The target was a DUF7668 domain-containing protein from Alphaproteobacteria: MTEVPVLKDADASHPVPTIWRSSLTHLVEMVAGMLPSEEPGPFAMDDLIRWRSNISRYGASIGGVPDESWETSVVQWMDGYWDVLVDLFSADGQRTDLVMSVQIFESESGYEFKVDSIHVP

The starting antibody Fv, with its heavy chain (HC) and light chain (LC) each numbered sequentially, was: VH: EVQLVESGAEVKKPGSSVKVSCMASGGTFSDHTFSWVRQAPGQGLEWMGGIYPLKNMKNYAQKFQGRVTITADASTSTVYMELSSLRSEDTAVYYCARHGGPDDEEPSYHALGVWGQGTTVTVSS VL: QSALTQPASLSGSPGQSITISCSGSSSDLGKTNPVSWYQQHPGKAPKLIIYDDSKRPSGVSDRLSGSKSGTTASLTISGLQAEDEADYYCSSLPGILYFVFGGGTKLTVL

Predicted starting complex, target first:
């Protein structure tokens, strides 16, 4: 398994670092309603409701994050944090038009993840 | 109706740079992805790179990495492509394109639904 | 070399059906990579004619249809007409900010 490093390159996007992938997958699974016993987790319930409403209006059912998502998901350094676009797949494994936008910040204990939006880029 | 209007034709010397503009009108700008695609005389379409202005995220084809810079200005709804260290092989028509369908009611970013008219760049000594 | 392979040229007679193929690796043209097709007449910008493998934008004739099987996409033009004489490009989006084109097919209507 090839490790994808964390890079601070403001001039271009890069593949999502390997060390962030389990956390990002967990966030997608939470938004998708796959982890009901953990709700609301790190989110305000109003945010979860809003994001799920947006997914429903789009007409898709979001599932987990297959390995194919990491081949196409991207991150870019924004001089103080990273913007990540996670490519979202349907519950039946098909690529959707939706991405989950996540801001990632350095902290004393590692990284903090803040889901910003779910949208079509 | 969404339209993309590119800047005028350019004649350049080898070793110089060119910056082509692409102004969008008739639709939303920042939340759509844009691409630059070129076509040398008698040749096929070649993707150069793209930009997502809402997040200021960009990517470039490996062939152009280091020579191309794509930027966006939301206040003027304009995307730019700058190609440096020009050579005769860079003589081509340069197209900008907006991802999505031909209008805003087709929400698929997987295709290039709106195209500029093309900008001819000629590199000769 | 193009990431997606198309025949360089094809020809057909008026009224016939013709199929243009587009093939690639599973990473460039797999089950989850949506395919689009573009028609380009001489001196004009390309025009989107098929997206998401098989969908037509408004204003595109139902004589044009797209399909995908495995790592091969196909564009079929039925009832061939003189105005169908053009260059045709397939493309796919293997990533959010990454796009690939086929080498193009010159279609001649004889």
């Amino acid at each position: 398994m090839t490790e994808v490093p964390v890079l601070k390159d403001a001039d271009a996007s890069h593949p999502v670092p390997t060390i962030w992938r389990s956390s990002l997958t967990h966030l997608v699974e939470m938004v998708a309603g796959m982890l009901p016993s953990e709700e609301p987790g790190p989110f305000a319930m109003d945010d979860l409701i809003r994001w799920r409403s947006n997914i429903s209006r789009y007409g898709a059912s979001i599932g987990g994050v297959p390995d194919e998502s990491w081949e196409t998901s991207v991150v870019q350094w924004m001089d103080g944090y990273w913007d990540v676009l996670v490519d979202l797949f349907s519950a039946d494994g098909q690529r959707t038009d939706l991405v989950m936008s996540v801001q990632i910040f350095e902290s004393e204990s590692g990284y903090e993840f803040k889901v910003d939006s779910i949208h079509v880029p | 109706e969404v339209q993309l209007v590119e800047s005028g034709a350019e004649v350049k010397k080898p070793g110089s740079s060119v910056k082509v503009s692409c102004m969008a009108s008739g639709g939303t700008f920042s939340d759509h992805t844009f691409s630059w695609v070129r076509q040398a005389p008698g040749q096929g379409l070649e993707w150069m790179g793209g930009i997502y202005p809402l997040k200021n995220m960009k990517n470039y084809a490996q062939k152009f990495q280091g020579r191309v810079t794509i930027t966006a200005d939301a206040s003027t709804s304009t995307v730019y492509m700058e190609l440096s260290s020009l050579r005769s092989e860079d003589t081509a028509v340069y197209y900008c394109a907006r991802h999505g369908g031909p209008d805003d009611e087709e929400p698929s970013y997987h295709a290039l639904g709106v195209w500029g008219q093309g900008t001819t760049v000629t590199v000769s000594s | 070399q193009s990431a997606l392979t198309q025949p360089a040229s094809l020809s057909g007679s008026p009224g016939q059906s013709i199929t243009i193929s587009c093939s690639g690796s599973s990473s460039d043209l797999g089950k989850t990579n949506p395919v689009s097709w573009y028609q380009q007449h001489p001196g004009k910008a390309p025009k989107l004619i098929i997206y998401d493998d098989s969908k037509r934008p408004s204003g595109v004739s139902d004589r044009l249809s797209g399909s995908k099987s495995g790592t091969t996409a196909s564009l079929t033009i039925s009832g061939l007409q003189a105005e169908d004489e053009a260059d045709y490009y397939c493309s796919s989006l293997p990533g959010i900010l990454y796009f690939v084109f086929g080498g193009g097919t010159k279609l001649t209507v004889l």

Every structure and binding effect described here was predicted by computation rather than measured.

The first trial put aspartate in place of both HC Asn56 and LC Thr32, and leucine in place of LC Ile96. The modelled interaction got far weaker. Originally, Asn56 made a backbone hydrogen bond to target Gln76, Thr32 lay against target Phe89 and Arg95, and Ile96 nestled among target Val74, Leu85, Asp87 and Val99. The variant could not be placed reliably, and no single mutation could be blamed.

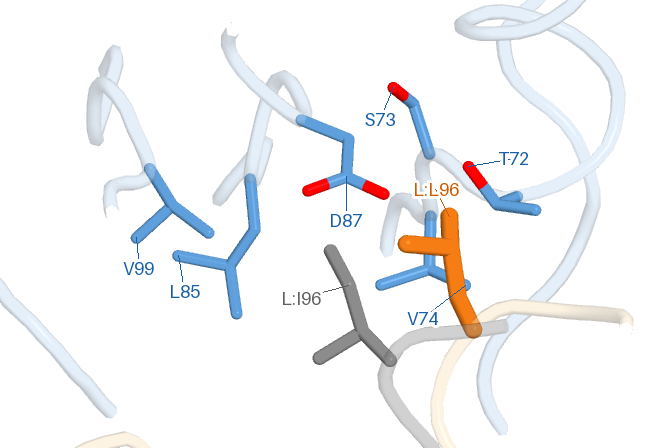
Leucine in place of LC Ile96, overlaid on the earlier pose near target Val74, Leu85 and Val99, with the old side chain gray, the new one orange and target residues blue. Only one of the repeated predictions is pictured each time, with dashes for its possible hydrogen bonds; the description keeps to bonds found in a majority of the models.

With valine in place of HC Tyr52, the design was expected to be a much weaker binder. The tyrosine had rested on target Leu85 and Pro121 and hydrogen-bonded to His119. Valine has neither the reach nor the hydroxyl, which probably explained why no convincing complex emerged.

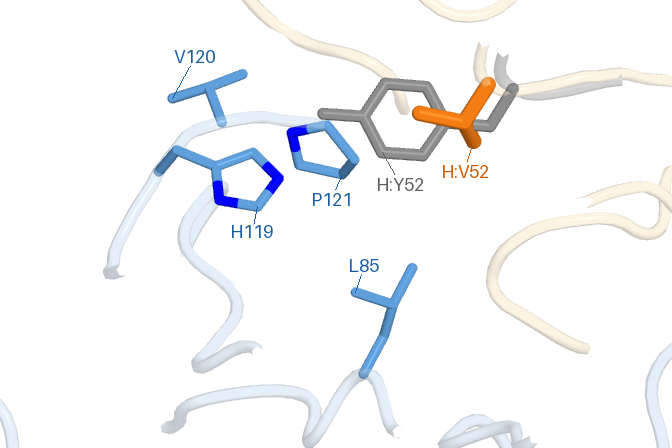
Valine in place of HC Tyr52, with target Leu85, His119 and Pro121.

Arginine in place of HC Tyr109 made the modelled interaction stronger. A hydrogen bond to target Asp87 became a salt bridge, and the arginine added hydrogen bonds to the backbone of target Thr96 and Asp97 while preserving the packing against Asp97 and Pro121. A positive charge apparently suited this acidic patch, even with target Arg95 nearby. This design became the baseline.

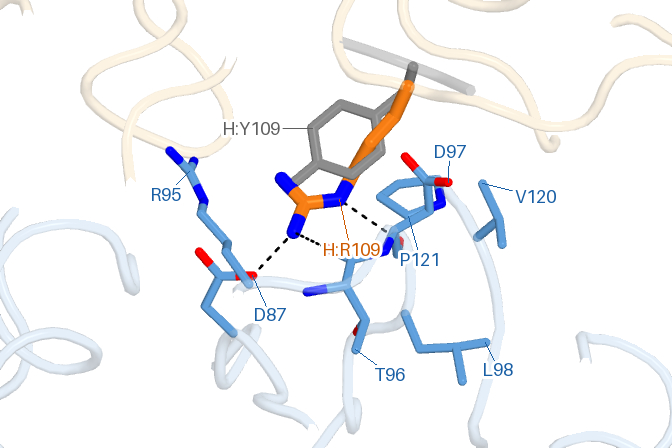
Arginine in place of HC Tyr109, with target Asp87, Arg95, Thr96 and Asp97.

Next came serine in place of HC Tyr52, with threonine in place of both HC Lys55 and LC Ile96. This was expected to be a far weaker binder. The mutations removed the ring beside target His119, the lysine's salt bridges to target Asp83 and Asp116, and hydrophobic bulk against target Leu85 and Val99. Any of these could have mattered, and the variant's binding position was uncertain.

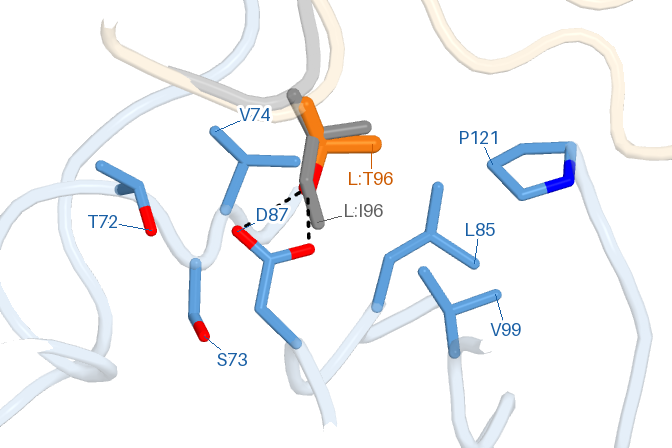
Threonine in place of LC Ile96, with target Val74, Leu85, Asp87 and Val99.

Tyrosine in place of LC Pro34 left the modelled interaction about the same. Either ring leaned on target Arg95, and although nearby hydrogen bonds came and went, the larger one found no new partner. Proline stayed.

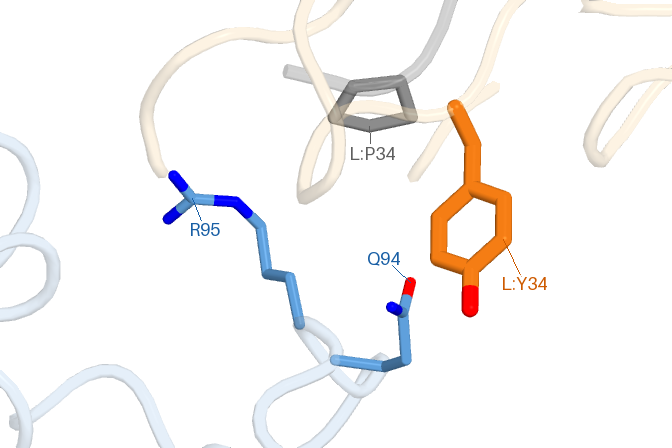
Tyrosine in place of LC Pro34, with target Gln94 and Arg95.

Glutamine in place of HC Asn56 was expected to bind about as well as the baseline. This position hydrogen-bonded to target Gln76 through its backbone, which a longer side chain left intact. The mutation was not kept.

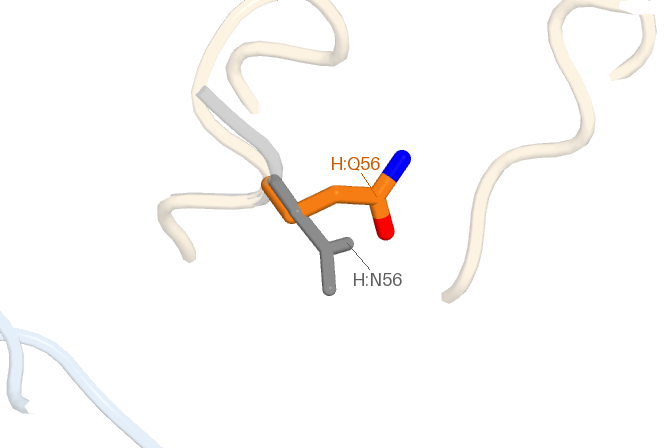
Glutamine in place of HC Asn56, with no target residue close enough to draw.

When glycine went in place of HC Arg109, the modelled interaction got weaker. Its backbone still bonded to target Asp97, but the salt bridge to Asp87, the other hydrogen bonds and the packing disappeared. That suggested the arginine side chain itself was doing useful work.

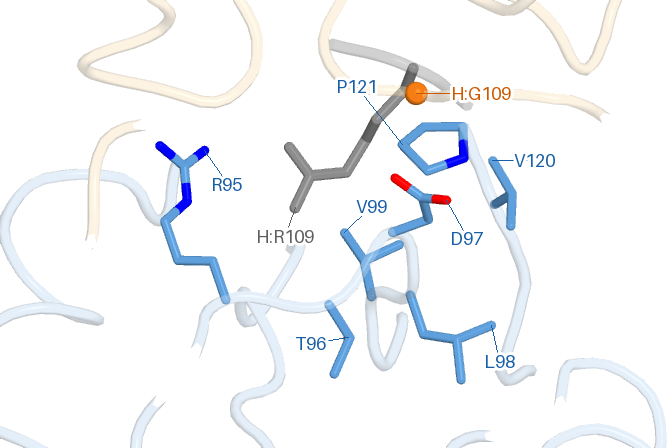
Glycine in place of HC Arg109, with target Thr96, Asp97 and Pro121.

The next trial combined asparagine in place of HC Tyr52, tyrosine in place of HC Lys58 and arginine in place of LC Pro94. The result was expected to be a much weaker binder. Lys58 had lain against target Asp11 and made backbone hydrogen bonds to Ser13 and Gln76, whereas Pro94 only grazed the target. Losing Tyr52 was a plausible cause, given the valine result, but there was no dependable structure and the effects could not be separated.

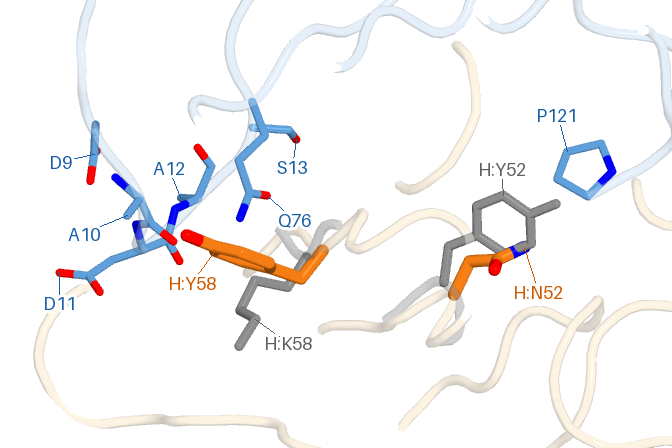
Tyrosine in place of HC Lys58 and asparagine in place of HC Tyr52, overlaid on the earlier pose near target Asp11, Ser13, Gln76 and Pro121.

With leucine in place of HC Ser108, the modelled interaction got stronger. Serine had brushed target Asp97, and leucine also brushed Val120, while LC Leu93 lost its backbone hydrogen bond to target Arg95. These small changes did not clearly explain the gain, but leucine joined the baseline.

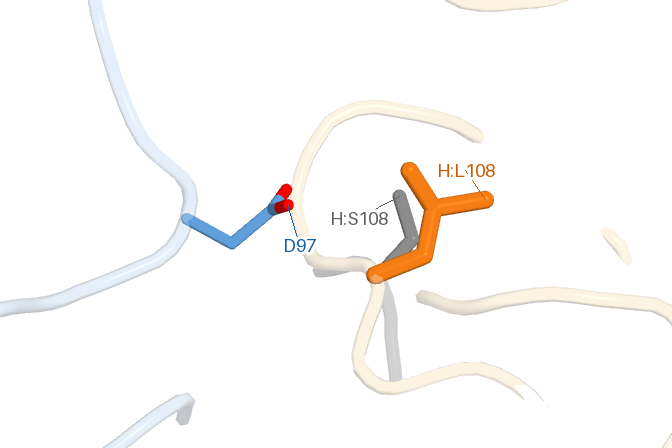
Leucine in place of HC Ser108, with target Asp97.

Tyrosine in place of HC His110 weakened the modelled interaction sharply. Histidine had hydrogen-bonded to target Asp97, whereas tyrosine spread across Arg95, Thr96 and Asp97 and bonded to the Thr96 backbone instead. The broader contact seemed a poor trade for a compact partner to the aspartate.

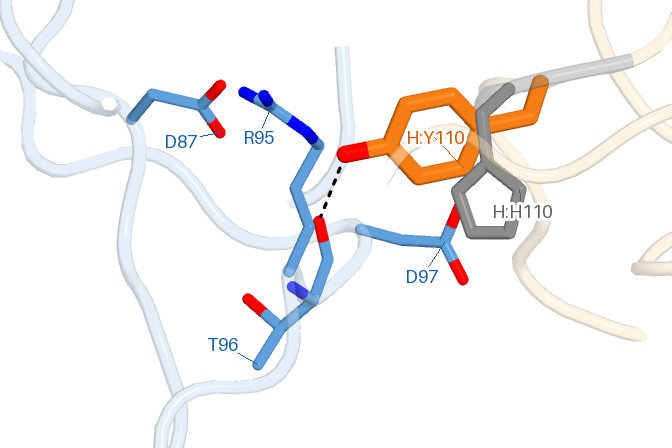
Tyrosine in place of HC His110, with target Arg95, Thr96 and Asp97.

Another trial put serine back in place of HC Leu108, glycine in place of LC Thr32 and arginine in place of LC Gly95. This design was expected to be a stronger binder and became the baseline. The new arginine lay against target Thr72 and Val74, where glycine had scarcely reached Thr72. LC position 32 exchanged packing on target Phe89 for a backbone hydrogen bond to target Arg95, and LC Leu93 regained its own bond to that residue. These gains may have outweighed some packing lost elsewhere, though the credit belonged to the mutations as a set.

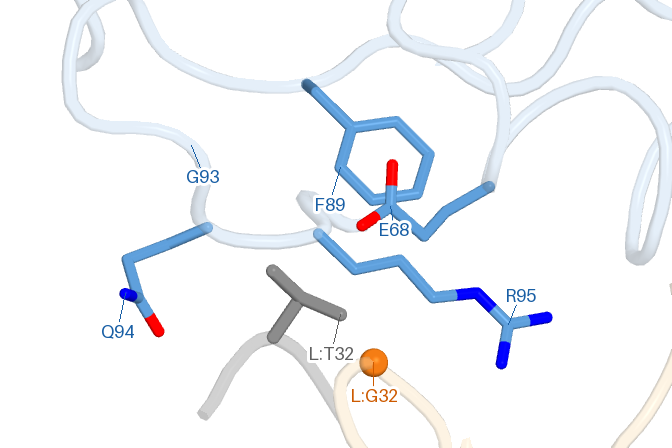
Glycine in place of LC Thr32, with target Phe89 and Arg95.

Tryptophan in place of LC Leu93 gave a weaker modelled interaction. The backbone hydrogen bond to target Arg95 survived, but HC Arg109 lost its backbone bond to target Asp97. The bulky ring may have disturbed the neighbouring HC loop.

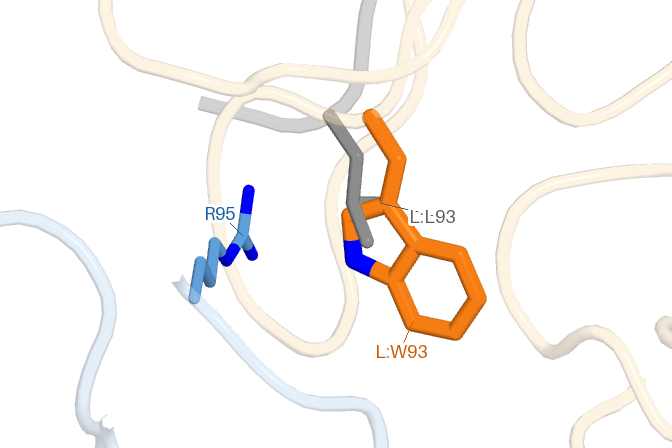
Tryptophan in place of LC Leu93, with target Arg95.

With serine in place of LC Asn33, the modelled interaction was essentially unchanged. Asparagine had only skimmed target Thr72 and Arg95, and serine still skimmed Arg95, so there seemed little to gain or lose. The baseline kept asparagine.

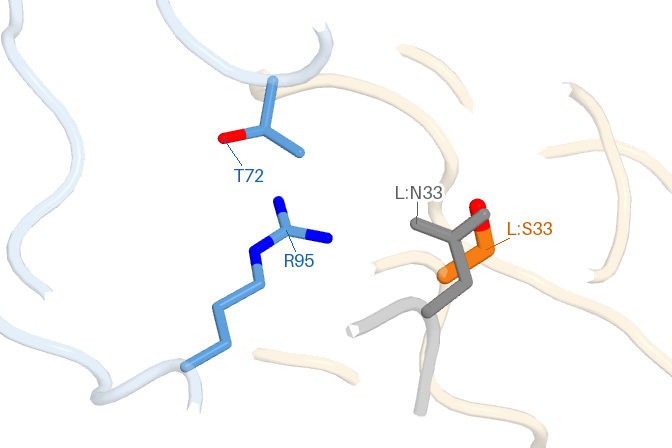
Serine in place of LC Asn33, with target Thr72 and Arg95.

A design with threonine in place of HC Gly100 was expected to be a weaker binder. Both residues had only marginal contact near target Pro121, although HC Lys58 lost its packing against target Asp11. A branched side chain might have altered the loop's shape, but the contacts did not establish that.

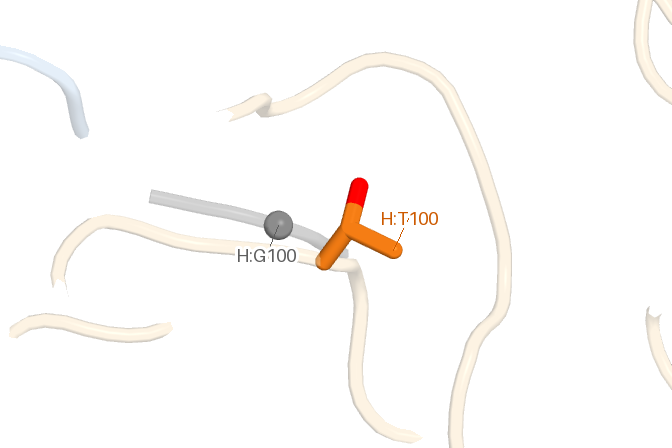
Threonine in place of HC Gly100, with no target residue near enough to show.

Aspartate in place of HC Glu106 made the modelled interaction weaker. Neither residue touched the target consistently. Elsewhere, HC Met57 exchanged contact with target Val74 for Met78 and Asp83, so the effect may have been indirect.

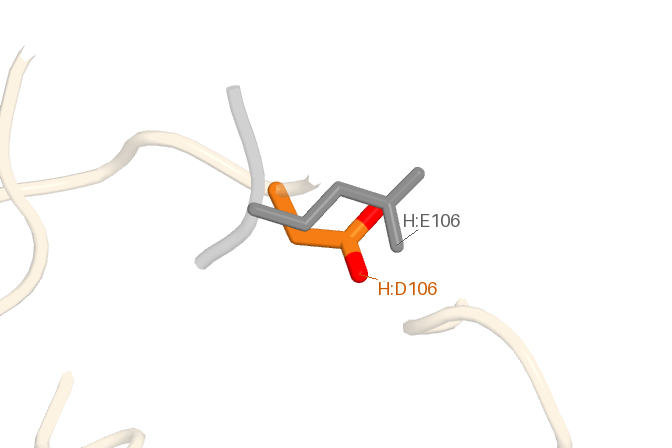
Aspartate in place of HC Glu106, with no target residue within drawing range.

With arginine in place of HC Asn59, the design was expected to be a far weaker binder. A glancing contact with target Ser13 became a hydrogen bond, but LC Arg95 lost its packing on target Val74. Crowding or repulsion between the binder's two arginines was one possible explanation.

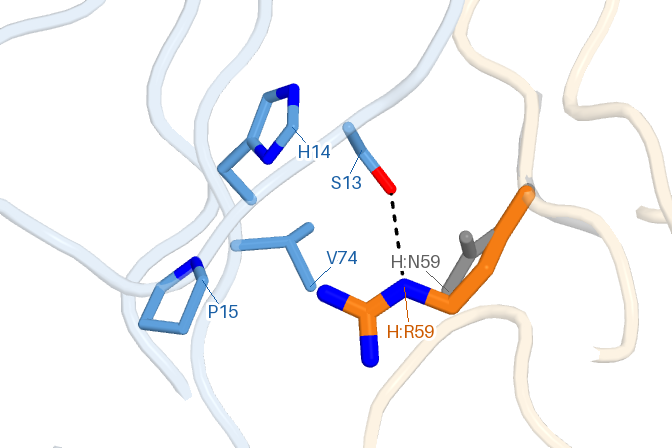
Arginine in place of HC Asn59, with target Ser13, His14, Pro15 and Val74.

When histidine went in place of LC Arg95, the modelled interaction got much weaker. Histidine still met target Thr72 but no longer covered Val74. The same contact had vanished in the preceding trial, suggesting that the arginine's long reach mattered.

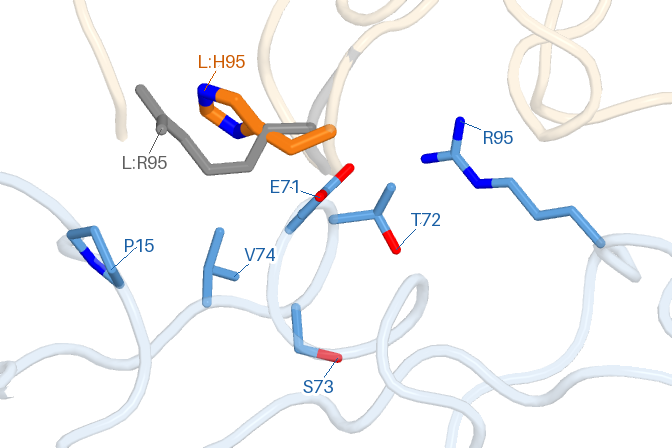
Histidine in place of LC Arg95, with target Thr72 and Val74.

The best design overall carried arginine in place of HC Tyr109, glycine in place of LC Thr32 and arginine in place of LC Gly95. It was expected to be a far stronger binder than the start, and its interface was predicted with confidence.

Its sequence was: VH: EVQLVESGAEVKKPGSSVKVSCMASGGTFSDHTFSWVRQAPGQGLEWMGGIYPLKNMKNYAQKFQGRVTITADASTSTVYMELSSLRSEDTAVYYCARHGGPDDEEPSRHALGVWGQGTTVTVSS VL: QSALTQPASLSGSPGQSITISCSGSSSDLGKGNPVSWYQQHPGKAPKLIIYDDSKRPSGVSDRLSGSKSGTTASLTISGLQAEDEADYYCSSLPRILYFVFGGGTKLTVL

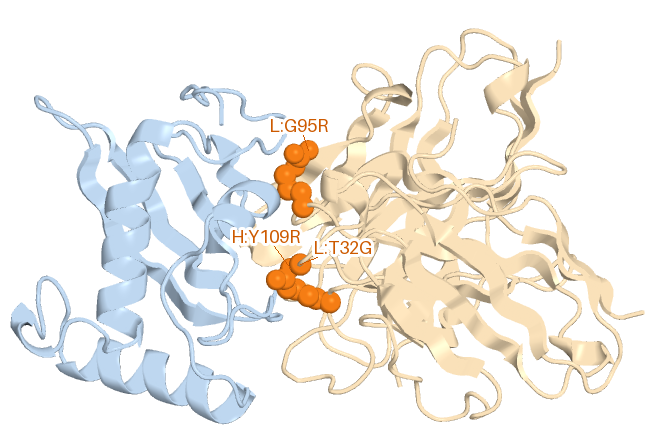
The whole final complex, with the target pale blue, the binder pale orange and the side chains that differ from the start as orange spheres.

Taken together, the predictions favored positive charges and hydrogen-bond donors facing the target's aspartates: HC Arg109 at Asp87, HC Lys55 at Asp83 and Asp116, and HC His110 at Asp97. They also favored an aromatic HC Tyr52 against target Leu85, His119 and Pro121, and a long LC Arg95 across target Thr72 and Val74. Hydrophobic HC Met57 and LC Ile96 covered target Val74 and Leu85, though these two, like HC Lys55, were never mutated alone. Backbone hydrogen bonds completed the interface, from HC Asn56 and Lys58 to target Gln76, from HC Lys58 to target Ser13, and from LC Gly32 and Leu93 to target Arg95.

The predictions disfavored valine at HC 52, glycine at HC 109 and histidine at LC 95, as well as the larger residues tried at HC Asn59, Gly100 and His110 and at LC Leu93. The mutations at HC Asn56, LC Asn33 and LC Pro34 were tolerated, but even shortening HC Glu106, which had no steady target contact, carried a predicted cost.